Researcher: The starting design is a nanobody against an FeS cluster biogenesis domain-containing protein from Bacillales.

Target sequence: MYFEMTKAAANFYKEELGVQKGEAVRFFVRGGEGFFFGVRKDECEPTDYQLKYNEVTFFIKPDDAWLYDGKKLVYQADNDKVGLLKA

Starting nanobody: QVQLVESGGGLVQAGDSLRVSCAGSGFTGPIIYMGWFRQAPGKEREFVASILGNGITYYADSVRGRFTISRDNAESMMYLQMNSLKPEDTAVYYCAAIDEDSVLRGGNGEFKYWGQGTQVTVSS

Predicted structure:
């Protein structure tokens, strides 16, 4: 699995979610009325795909990997948003 | 360029079934989301059903159990089978899609690719 993010994107989520010591951040898939990559605090498992940026653990569960494999998260300062795009 | 073309709309009676189709072209990568939306006169566009790249489906409560979304990944086709149609299902039905080369923004995604719509009219 290949997935990356900028330090700015990691900082954005650390601040947005108020990440506390020992907490981890999950990227997941949201479907339904729209299609989004979703972000929330959640519990990481040993089988999850884990990344460490800016002292925060980020993870993707195997069932969600189909969306994130080969992708990059980039903070876009001019519109204050994070984009998921092909790496 | 990405294009989406709906077809299969028409006039039917309440209780009938109808199948609408969405044909996609111009995608440079795998389609990761396809969905159906509808707009009745004087109302806002509303979500109907969606299917993700991994095959998971979602339905609006108003259509759950009556409508079925399906997809043919090999042909970039999506279908909406509409059973037990009611007059309140009358609307223009639009398809929307996201492919792998699309930029997804966190929080709320925006659909960049929309079809022109197909009219479904259900008479009582």
């Amino acid at each position: 699995m290949y997935f990356e993010m900028t330090k700015a994107a990691a900082n954005f989520y650390k601040e947005e979610l108020g990440v506390q010591k020992g907490e981890a951040v999950r990227f997941f898939v949201r479907g339904g009325e729209g299609f989004f990559f979703g972000v929330r605090k959640d519990e990481c498992e040993p089988t999850d795909y884990q990344l460490k940026y800016n002292e925060v653990t980020f993870f993707i569960k195997p069932d969600d990997a189909w969306l994130y494999d080969g992708k990059k998260l980039v903070y876009q300062a001019d519109n204050d948003k994070v984009g998921l795009l092909k790496a | 360029q990405v294009q989406l073309v709906e077809s299969g709309g028409g006039l039917v009676q309440a209780g009938d079934s109808l199948r609408v189709s969405c044909a996609g072209s111009g995608f440079t990568g795998p389609i990761i989301y396809m969905g159906w939306f509808r707009q009745a006169p004087g109302k806002e566009r509303e979500f109907v059903a969606s299917i993700l790249g991994n095959g998971i489906t979602y339905y609006a409560d108003s259509v759950r159990g009556r409508f079925t979304i399906s997809r043919d990944n090999a042909e970039s086709m999506m279908y909406l089978q509409m059973n037990s149609l009611k007059p309140e299902d009358t609307a223009v039905y639009y398809c929307a899609a996201i492919d792998e080369d699309s930029v997804l923004r966190g929080g709320n995604g925006e659909f960049k690719y929309w079809g022109q719509g197909t009219q479904v009219t259900v008479s009582s």

Residues are numbered sequentially along each chain, not by an antibody scheme. How does the nanobody sit?

Modeller: All structures and binding outcomes here are computed, not measured. The nanobody gathers around the target's loop from Gly31 to Phe35. The binder's Tyr33 and Ser50 hydrogen-bond to the backbone of target Gly32, while its Ile32, Leu52, Ile98 and Leu104 surround target Phe35. CDR1 and CDR2 also reach the target's helical Trp66. In CDR3, Glu100 and Asp101 form salt bridges with target Lys71 and Lys86, respectively.

Researcher: What happens with phenylalanine in place of Ser102, in CDR3?

Modeller: Predicted affinity is lower. The serine only grazes target Leu84, and the mutant has no reliable pose, so there are no new contacts to explain the loss. The starting design remains the running best.

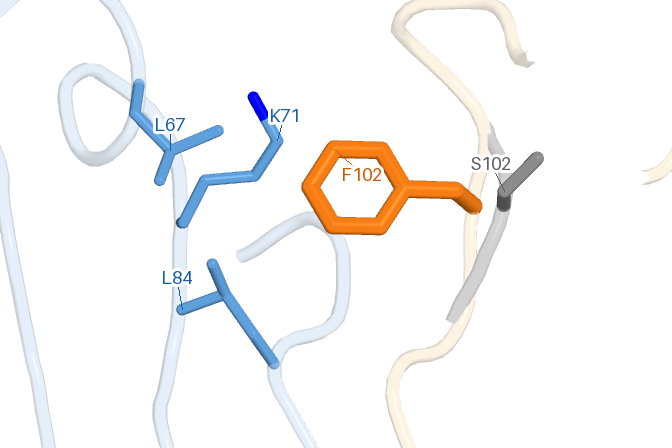
Phenylalanine in place of Ser102 near target Leu67, Lys71 and Leu84, with the old side chain gray, the new one orange and target residues blue. Throughout, dashed lines are the polar contacts of just the one model drawn; only those that persist from model to model count as bonds in the text.

Researcher: And leucine in place of Ile98, also in CDR3?

Modeller: This mutant ranks higher and becomes the running best. Both side chains lie against target Phe35, so the contacts alone don't explain the gain. Leucine branches farther from the backbone and may fit the ring more comfortably.

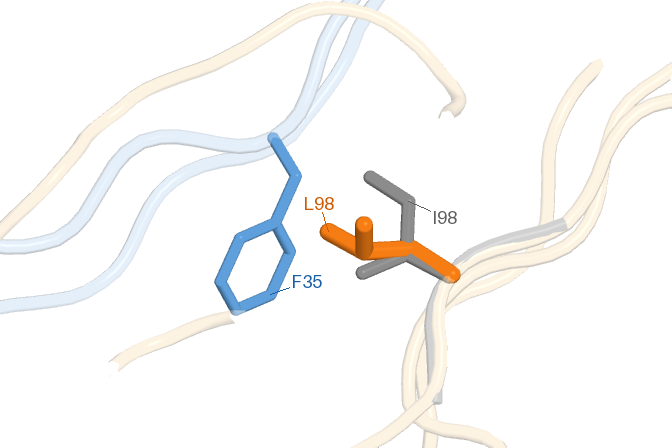
Leucine in place of Ile98 beside target Phe35, with the old binder laid onto the new pose.

Researcher: In CDR2, what does glutamine in place of Asn54 do?

Modeller: Predicted binding is much weaker. In the running best, Asn54 hydrogen-bonds to the backbone of target Asp63 and rests against Trp66. The mutant's placement is uncertain, but glutamine's extra carbon may carry the same amide past its partner.

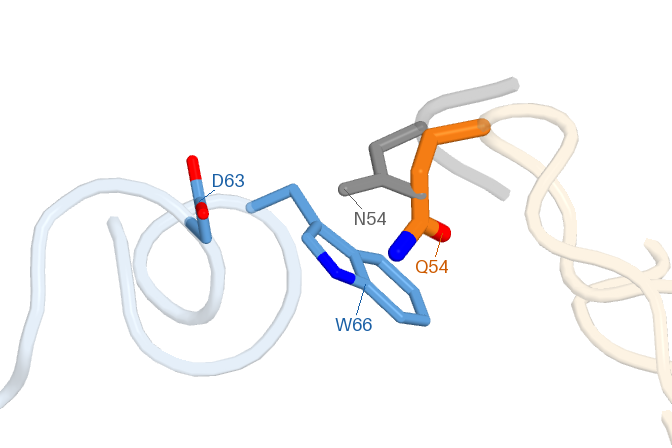
Glutamine in place of Asn54, with target Asp63 and Trp66.

Researcher: What about alanine in place of Asn54?

Modeller: It ranks lower than the running best, by less than glutamine does. Alanine still touches target Trp66 but loses the bond to Asp63. Together, the two mutants suggest that this spot suits a polar group with a short reach, so Asn54 stays.

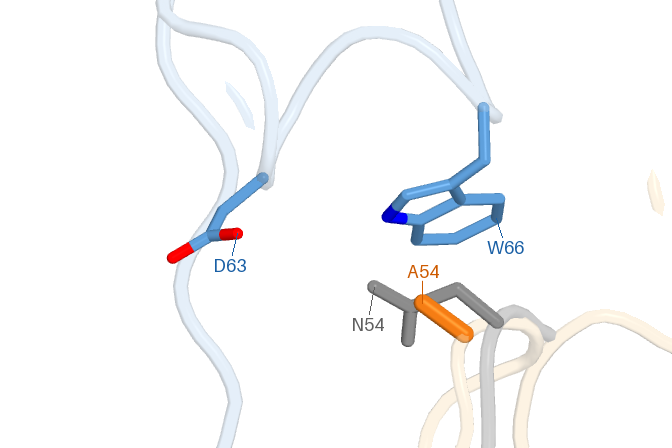
Alanine in place of Asn54, with target Asp63 and Trp66.

Researcher: How does arginine in place of Phe111, in CDR3, fare?

Modeller: The substitution is predicted to diminish binding. Phe111 only brushes target Glu33, and arginine finds no lasting partner despite that nearby negative charge. The binder's Val103 also loses contact with target Phe37, so the phenylalanine may help hold CDR3 in shape.

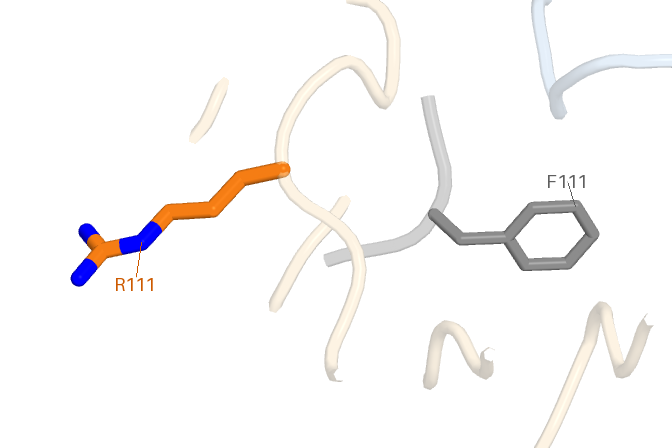
Arginine in place of Phe111, with the old binder laid onto the new pose and no target residue close enough to draw.

Researcher: And aspartate in place of Tyr58, in CDR2?

Modeller: Predicted affinity is higher, making this the running best. Tyrosine covers target Gly31 and Gly32 and hydrogen-bonds to the Gly31 backbone, whereas aspartate keeps only the Gly32 contact. Elsewhere, the binder's Ser50, Leu52 and Leu104 gain contacts with target Gly32, Arg30 and Leu85, respectively. Removing the bulky ring may let the surfaces settle closer.

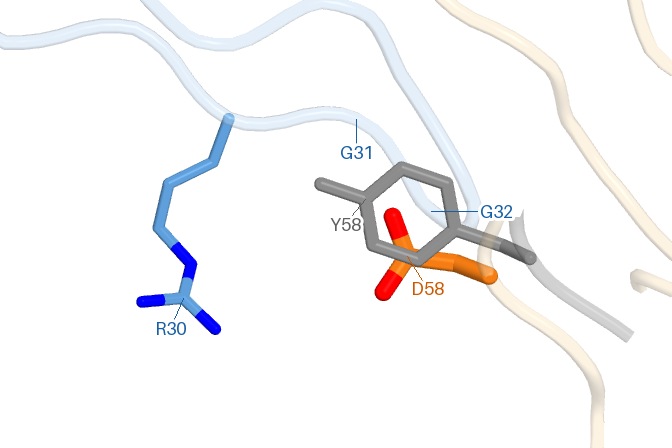
Aspartate in place of Tyr58, with target Arg30, Gly31 and Gly32.

Researcher: Take a mutant with leucine in place of Gly53 and arginine in place of Ile56 in CDR2, plus arginine in place of Ser102 and tyrosine in place of Lys112 in CDR3.

Modeller: The combination is predicted to boost binding, and all four substitutions join the running best. Leu53 lies against target Trp66, which glycine hardly reaches. Where isoleucine only skims target Asp63, Arg56 forms salt bridges with Asp63 and Asp64 and hydrogen-bonds to the Val29 backbone. Lys112 has no steady partner, but Tyr112 meets target Phe35 and bonds to the backbone at Glu33 and Phe35. Position 102 makes no lasting contact either way.

Other contacts shift too: the binder's Ile32 reaches target Leu67 and its Asp58 bonds to the Gly32 backbone, while the recent Arg30 and Leu85 contacts disappear. A positive charge beside acids and nonpolar surface beside aromatic rings both make chemical sense, but no single substitution can take the credit.

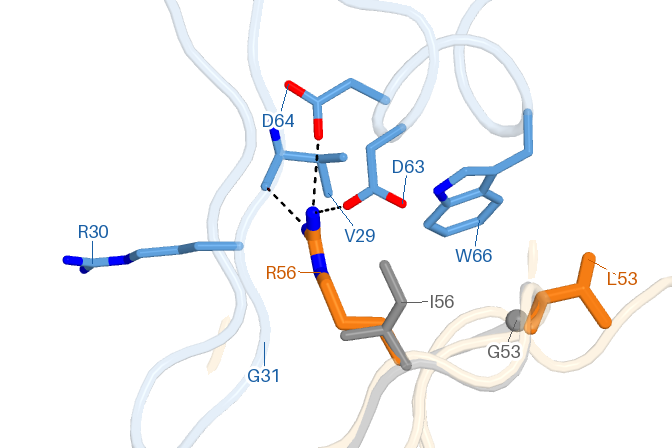
Arginine in place of Ile56 and leucine in place of Gly53, with target Val29, Arg30, Gly31, Asp63, Asp64 and Trp66.

Researcher: What does glutamine in place of Glu100 do in CDR3?

Modeller: That mutant ranks lower. Glu100 now forms salt bridges with target Lys71 and Lys86, while neutral glutamine keeps just a hydrogen bond to Lys71. Contacts shift elsewhere, with the binder's Asn108 reaching target Phe36 and Phe37 and its Gly109 losing a backbone bond to Phe35. Since the two side chains are similar in shape, the negative charge probably matters.

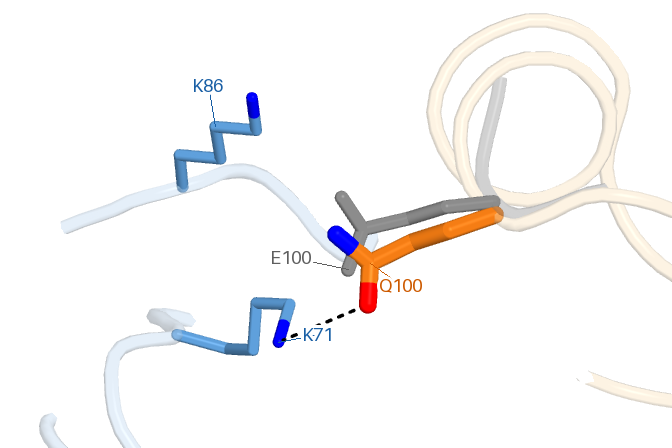
Glutamine in place of Glu100, with target Lys71 and Lys86.

Researcher: How about isoleucine in place of Tyr33, lysine in place of Leu52, valine in place of Leu98 and threonine in place of Gly107, all together?

Modeller: Predicted affinity is far lower. In the running best, Tyr33 in CDR1, Leu52 in CDR2 and Leu98 in CDR3 all touch target Phe35, while Gly107 in CDR3 makes only glancing contact. The mutant has no dependable pose. Losing tyrosine's hydrogen bond, putting a charge beside target Phe35 and Trp66, or shortening residue 98 could each contribute, but their effects can't be separated.

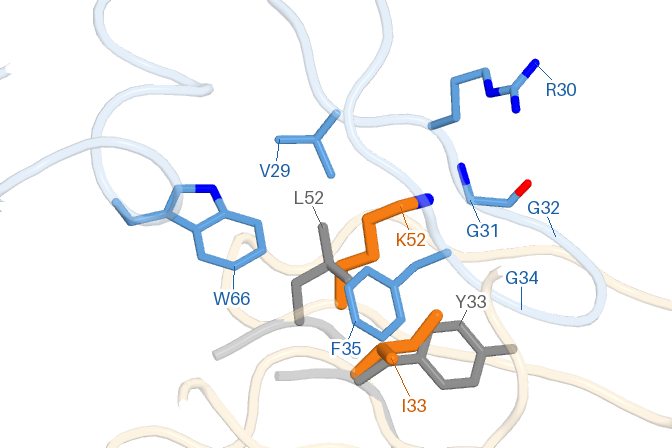
Lysine in place of Leu52 and isoleucine in place of Tyr33, with target Val29 to Gly32, Gly34, Phe35 and Trp66.

Researcher: And proline in place of Arg56, serine in place of Leu98, glycine in place of Leu104 and serine in place of Asn108?

Modeller: This mutant ranks far below the running best. It removes the arginine that pairs with target Asp63 and Asp64, the leucine against Phe35 and the leucine against Lys71, Leu84 and Lys86. Asn108 has only a faint contact to lose. No trustworthy pose emerges, so giving up salt bridges and nonpolar surface together is a plausible cause, with no one substitution singled out.

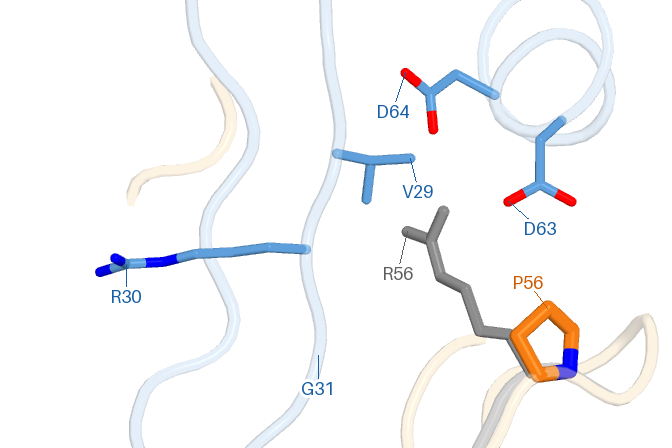
Proline in place of Arg56, with the mutant laid onto the earlier pose beside target Val29, Arg30, Gly31, Asp63 and Asp64.

Researcher: What about phenylalanine in place of Gly107 alone?

Modeller: Predicted binding is essentially unchanged. Glycine just brushes target Phe35 and Phe37, and the new ring makes no persistent contact. This part of CDR3 seems to have room for bulk without benefiting from it, and the running best keeps Gly107.

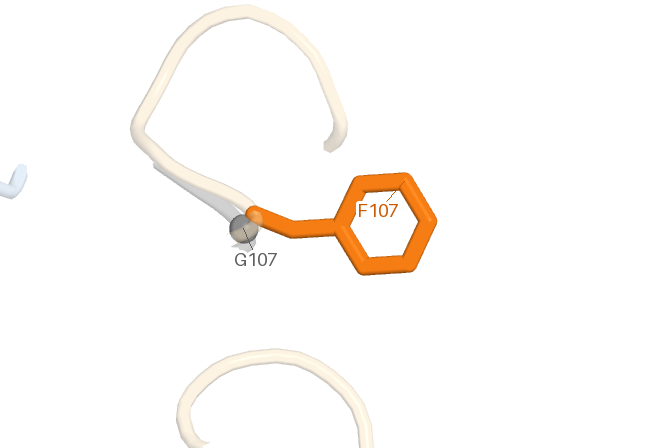
Phenylalanine in place of Gly107, with no target residue close enough to draw.

Researcher: In CDR1, how does arginine in place of Tyr33 fare?

Modeller: It is predicted to diminish binding greatly. Tyrosine lies against target Gly31 and Phe35 and hydrogen-bonds to the Gly32 backbone. Arginine bonds to the backbone from Gly32 to Gly34, but touches Phe36 instead of Gly31 and Phe35. The binder's neighbouring Ile32 also trades target Phe35 and Leu67 for Phe36. The added hydrogen bonds apparently cannot replace the ring's fit against this loop.

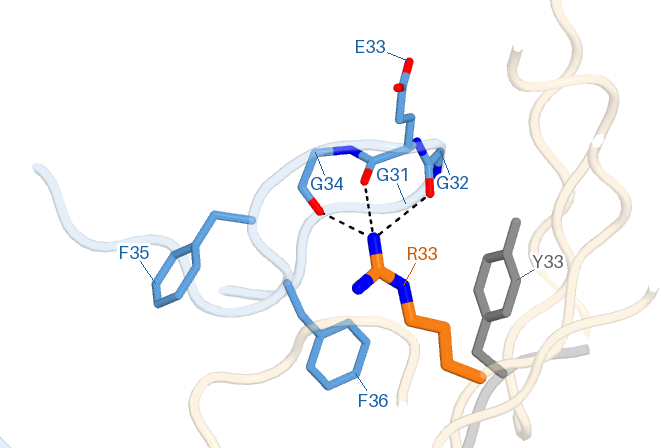
Arginine in place of Tyr33, with target Gly31 to Phe36.

Researcher: And glycine in place of Ser50, in CDR2?

Modeller: Predicted affinity is much lower. Serine sits against target Gly32 and hydrogen-bonds to its backbone, while glycine scarcely reaches it. The binder's Asp58, Gly109 and Tyr112 also lose hydrogen bonds to that loop, though its Asn108 gains contacts with target Phe36 and Phe37. The small hydroxyl may steady a wider network.

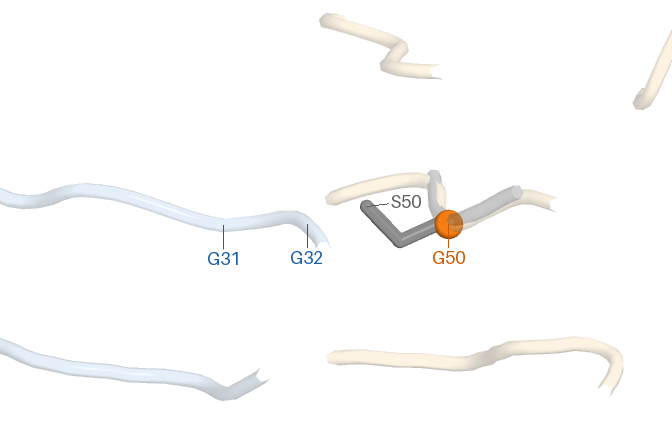
Glycine in place of Ser50, with target Gly31 and Gly32.

Researcher: What of phenylalanine in place of Ile32, threonine in place of Ser50, glutamate in place of Leu98 and glutamate in place of Tyr112?

Modeller: Together they make predicted binding far weaker. In the running best, Ile32 touches target Phe35, Trp66 and Leu67, Ser50 bonds to Gly32, and Leu98 and Tyr112 both meet Phe35. The mutant cannot be placed with confidence. The glutamates would put negative charges by a nonpolar ring and near target Glu33, and the larger residues at 32 and 50 might crowd the site, but the cause remains unresolved.

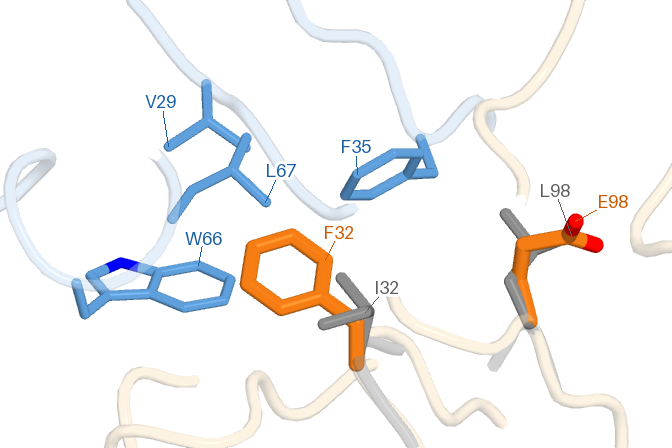
Phenylalanine in place of Ile32 and glutamate in place of Leu98, with the mutant laid onto the earlier pose beside target Val29, Phe35, Trp66 and Leu67.

Researcher: What does serine in place of Leu104 do in CDR3?

Modeller: The mutant ranks much lower. Leucine nestles against target Leu84, Lys71 and Lys86, whereas serine only skims Leu84 and Leu85. The binder's Tyr112 also loses its packing against target Phe35, though its Asn108 picks up Phe36 and Phe37. Lysines have long hydrocarbon stems, so this patch probably needs a sizeable nonpolar partner despite its charges.

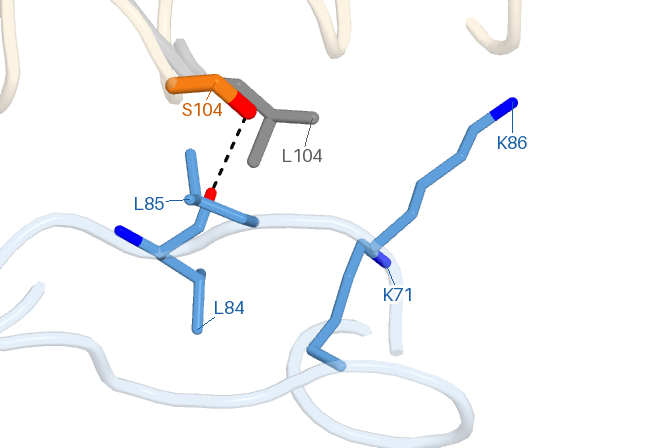
Serine in place of Leu104, with target Lys71, Leu84, Leu85 and Lys86.

Researcher: And alanine in place of Tyr33?

Modeller: Predicted affinity falls far below that of the running best. Alanine touches target Phe36 but loses tyrosine's contacts with Gly31, Gly32 and Phe35. The binder's Tyr112 loses its bonds to the target backbone, and its Glu100 loses the salt bridge to Lys86. As with arginine, this suggests that tyrosine helps position the target loop for the rest of the binder.

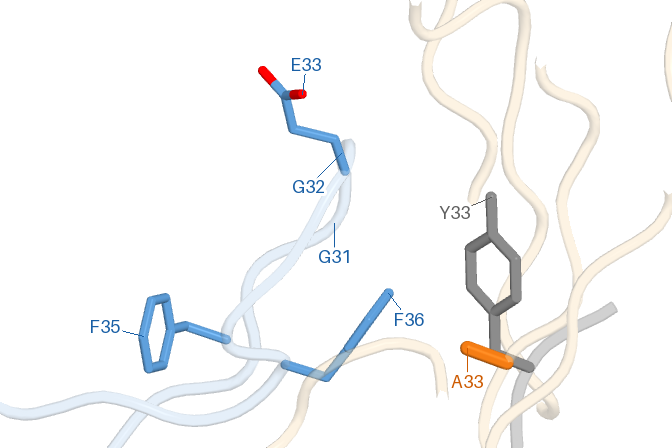
Alanine in place of Tyr33, with target Gly31, Gly32, Glu33, Phe35 and Phe36.

Researcher: Which design is best overall?

Modeller: It is the one carrying Leu53, Arg56, Asp58, Leu98, Arg102 and Tyr112. It ranks far higher than the starting design, and its interface is predicted with confidence.

Final nanobody: QVQLVESGGGLVQAGDSLRVSCAGSGFTGPIIYMGWFRQAPGKEREFVASILLNGRTDYADSVRGRFTISRDNAESMMYLQMNSLKPEDTAVYYCAALDEDRVLRGGNGEFYYWGQGTQVTVSS

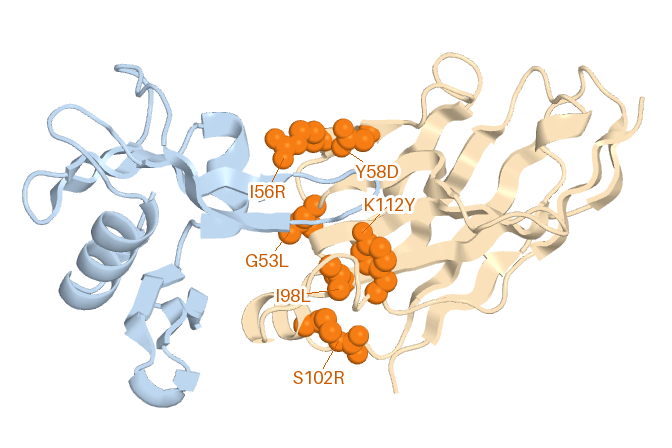
The whole final complex, with the target pale blue, the binder pale orange and side chains that differ from the start as orange spheres.

Researcher: So what does this target want from a binder?

Modeller: The predictions favor a close fit to the backbone of its Gly31 to Phe35 loop, using the binder's Tyr33 and Ser50, with aspartate preferred to tyrosine at 58. They favor nonpolar side chains around target Phe35 and Trp66, supplied by Ile32, Leu52 and Leu98, and a short amide at 54 for the Asp63 backbone. The target's Lys71, Leu84 and Lys86 patch suits a negative charge at binder position 100 and a leucine at 104. Arg56 facing the target's aspartates, Leu53 on its Trp66 and Tyr112 along its loop are supported only as a group.

The predictions argue against replacing the binder's Tyr33, stripping the side chain from Ser50, lengthening or trimming Asn54, neutralizing Glu100 or making position 104 small and polar. They also disfavor phenylalanine at 102 and arginine at 111, even though the original residues there hardly touch the target.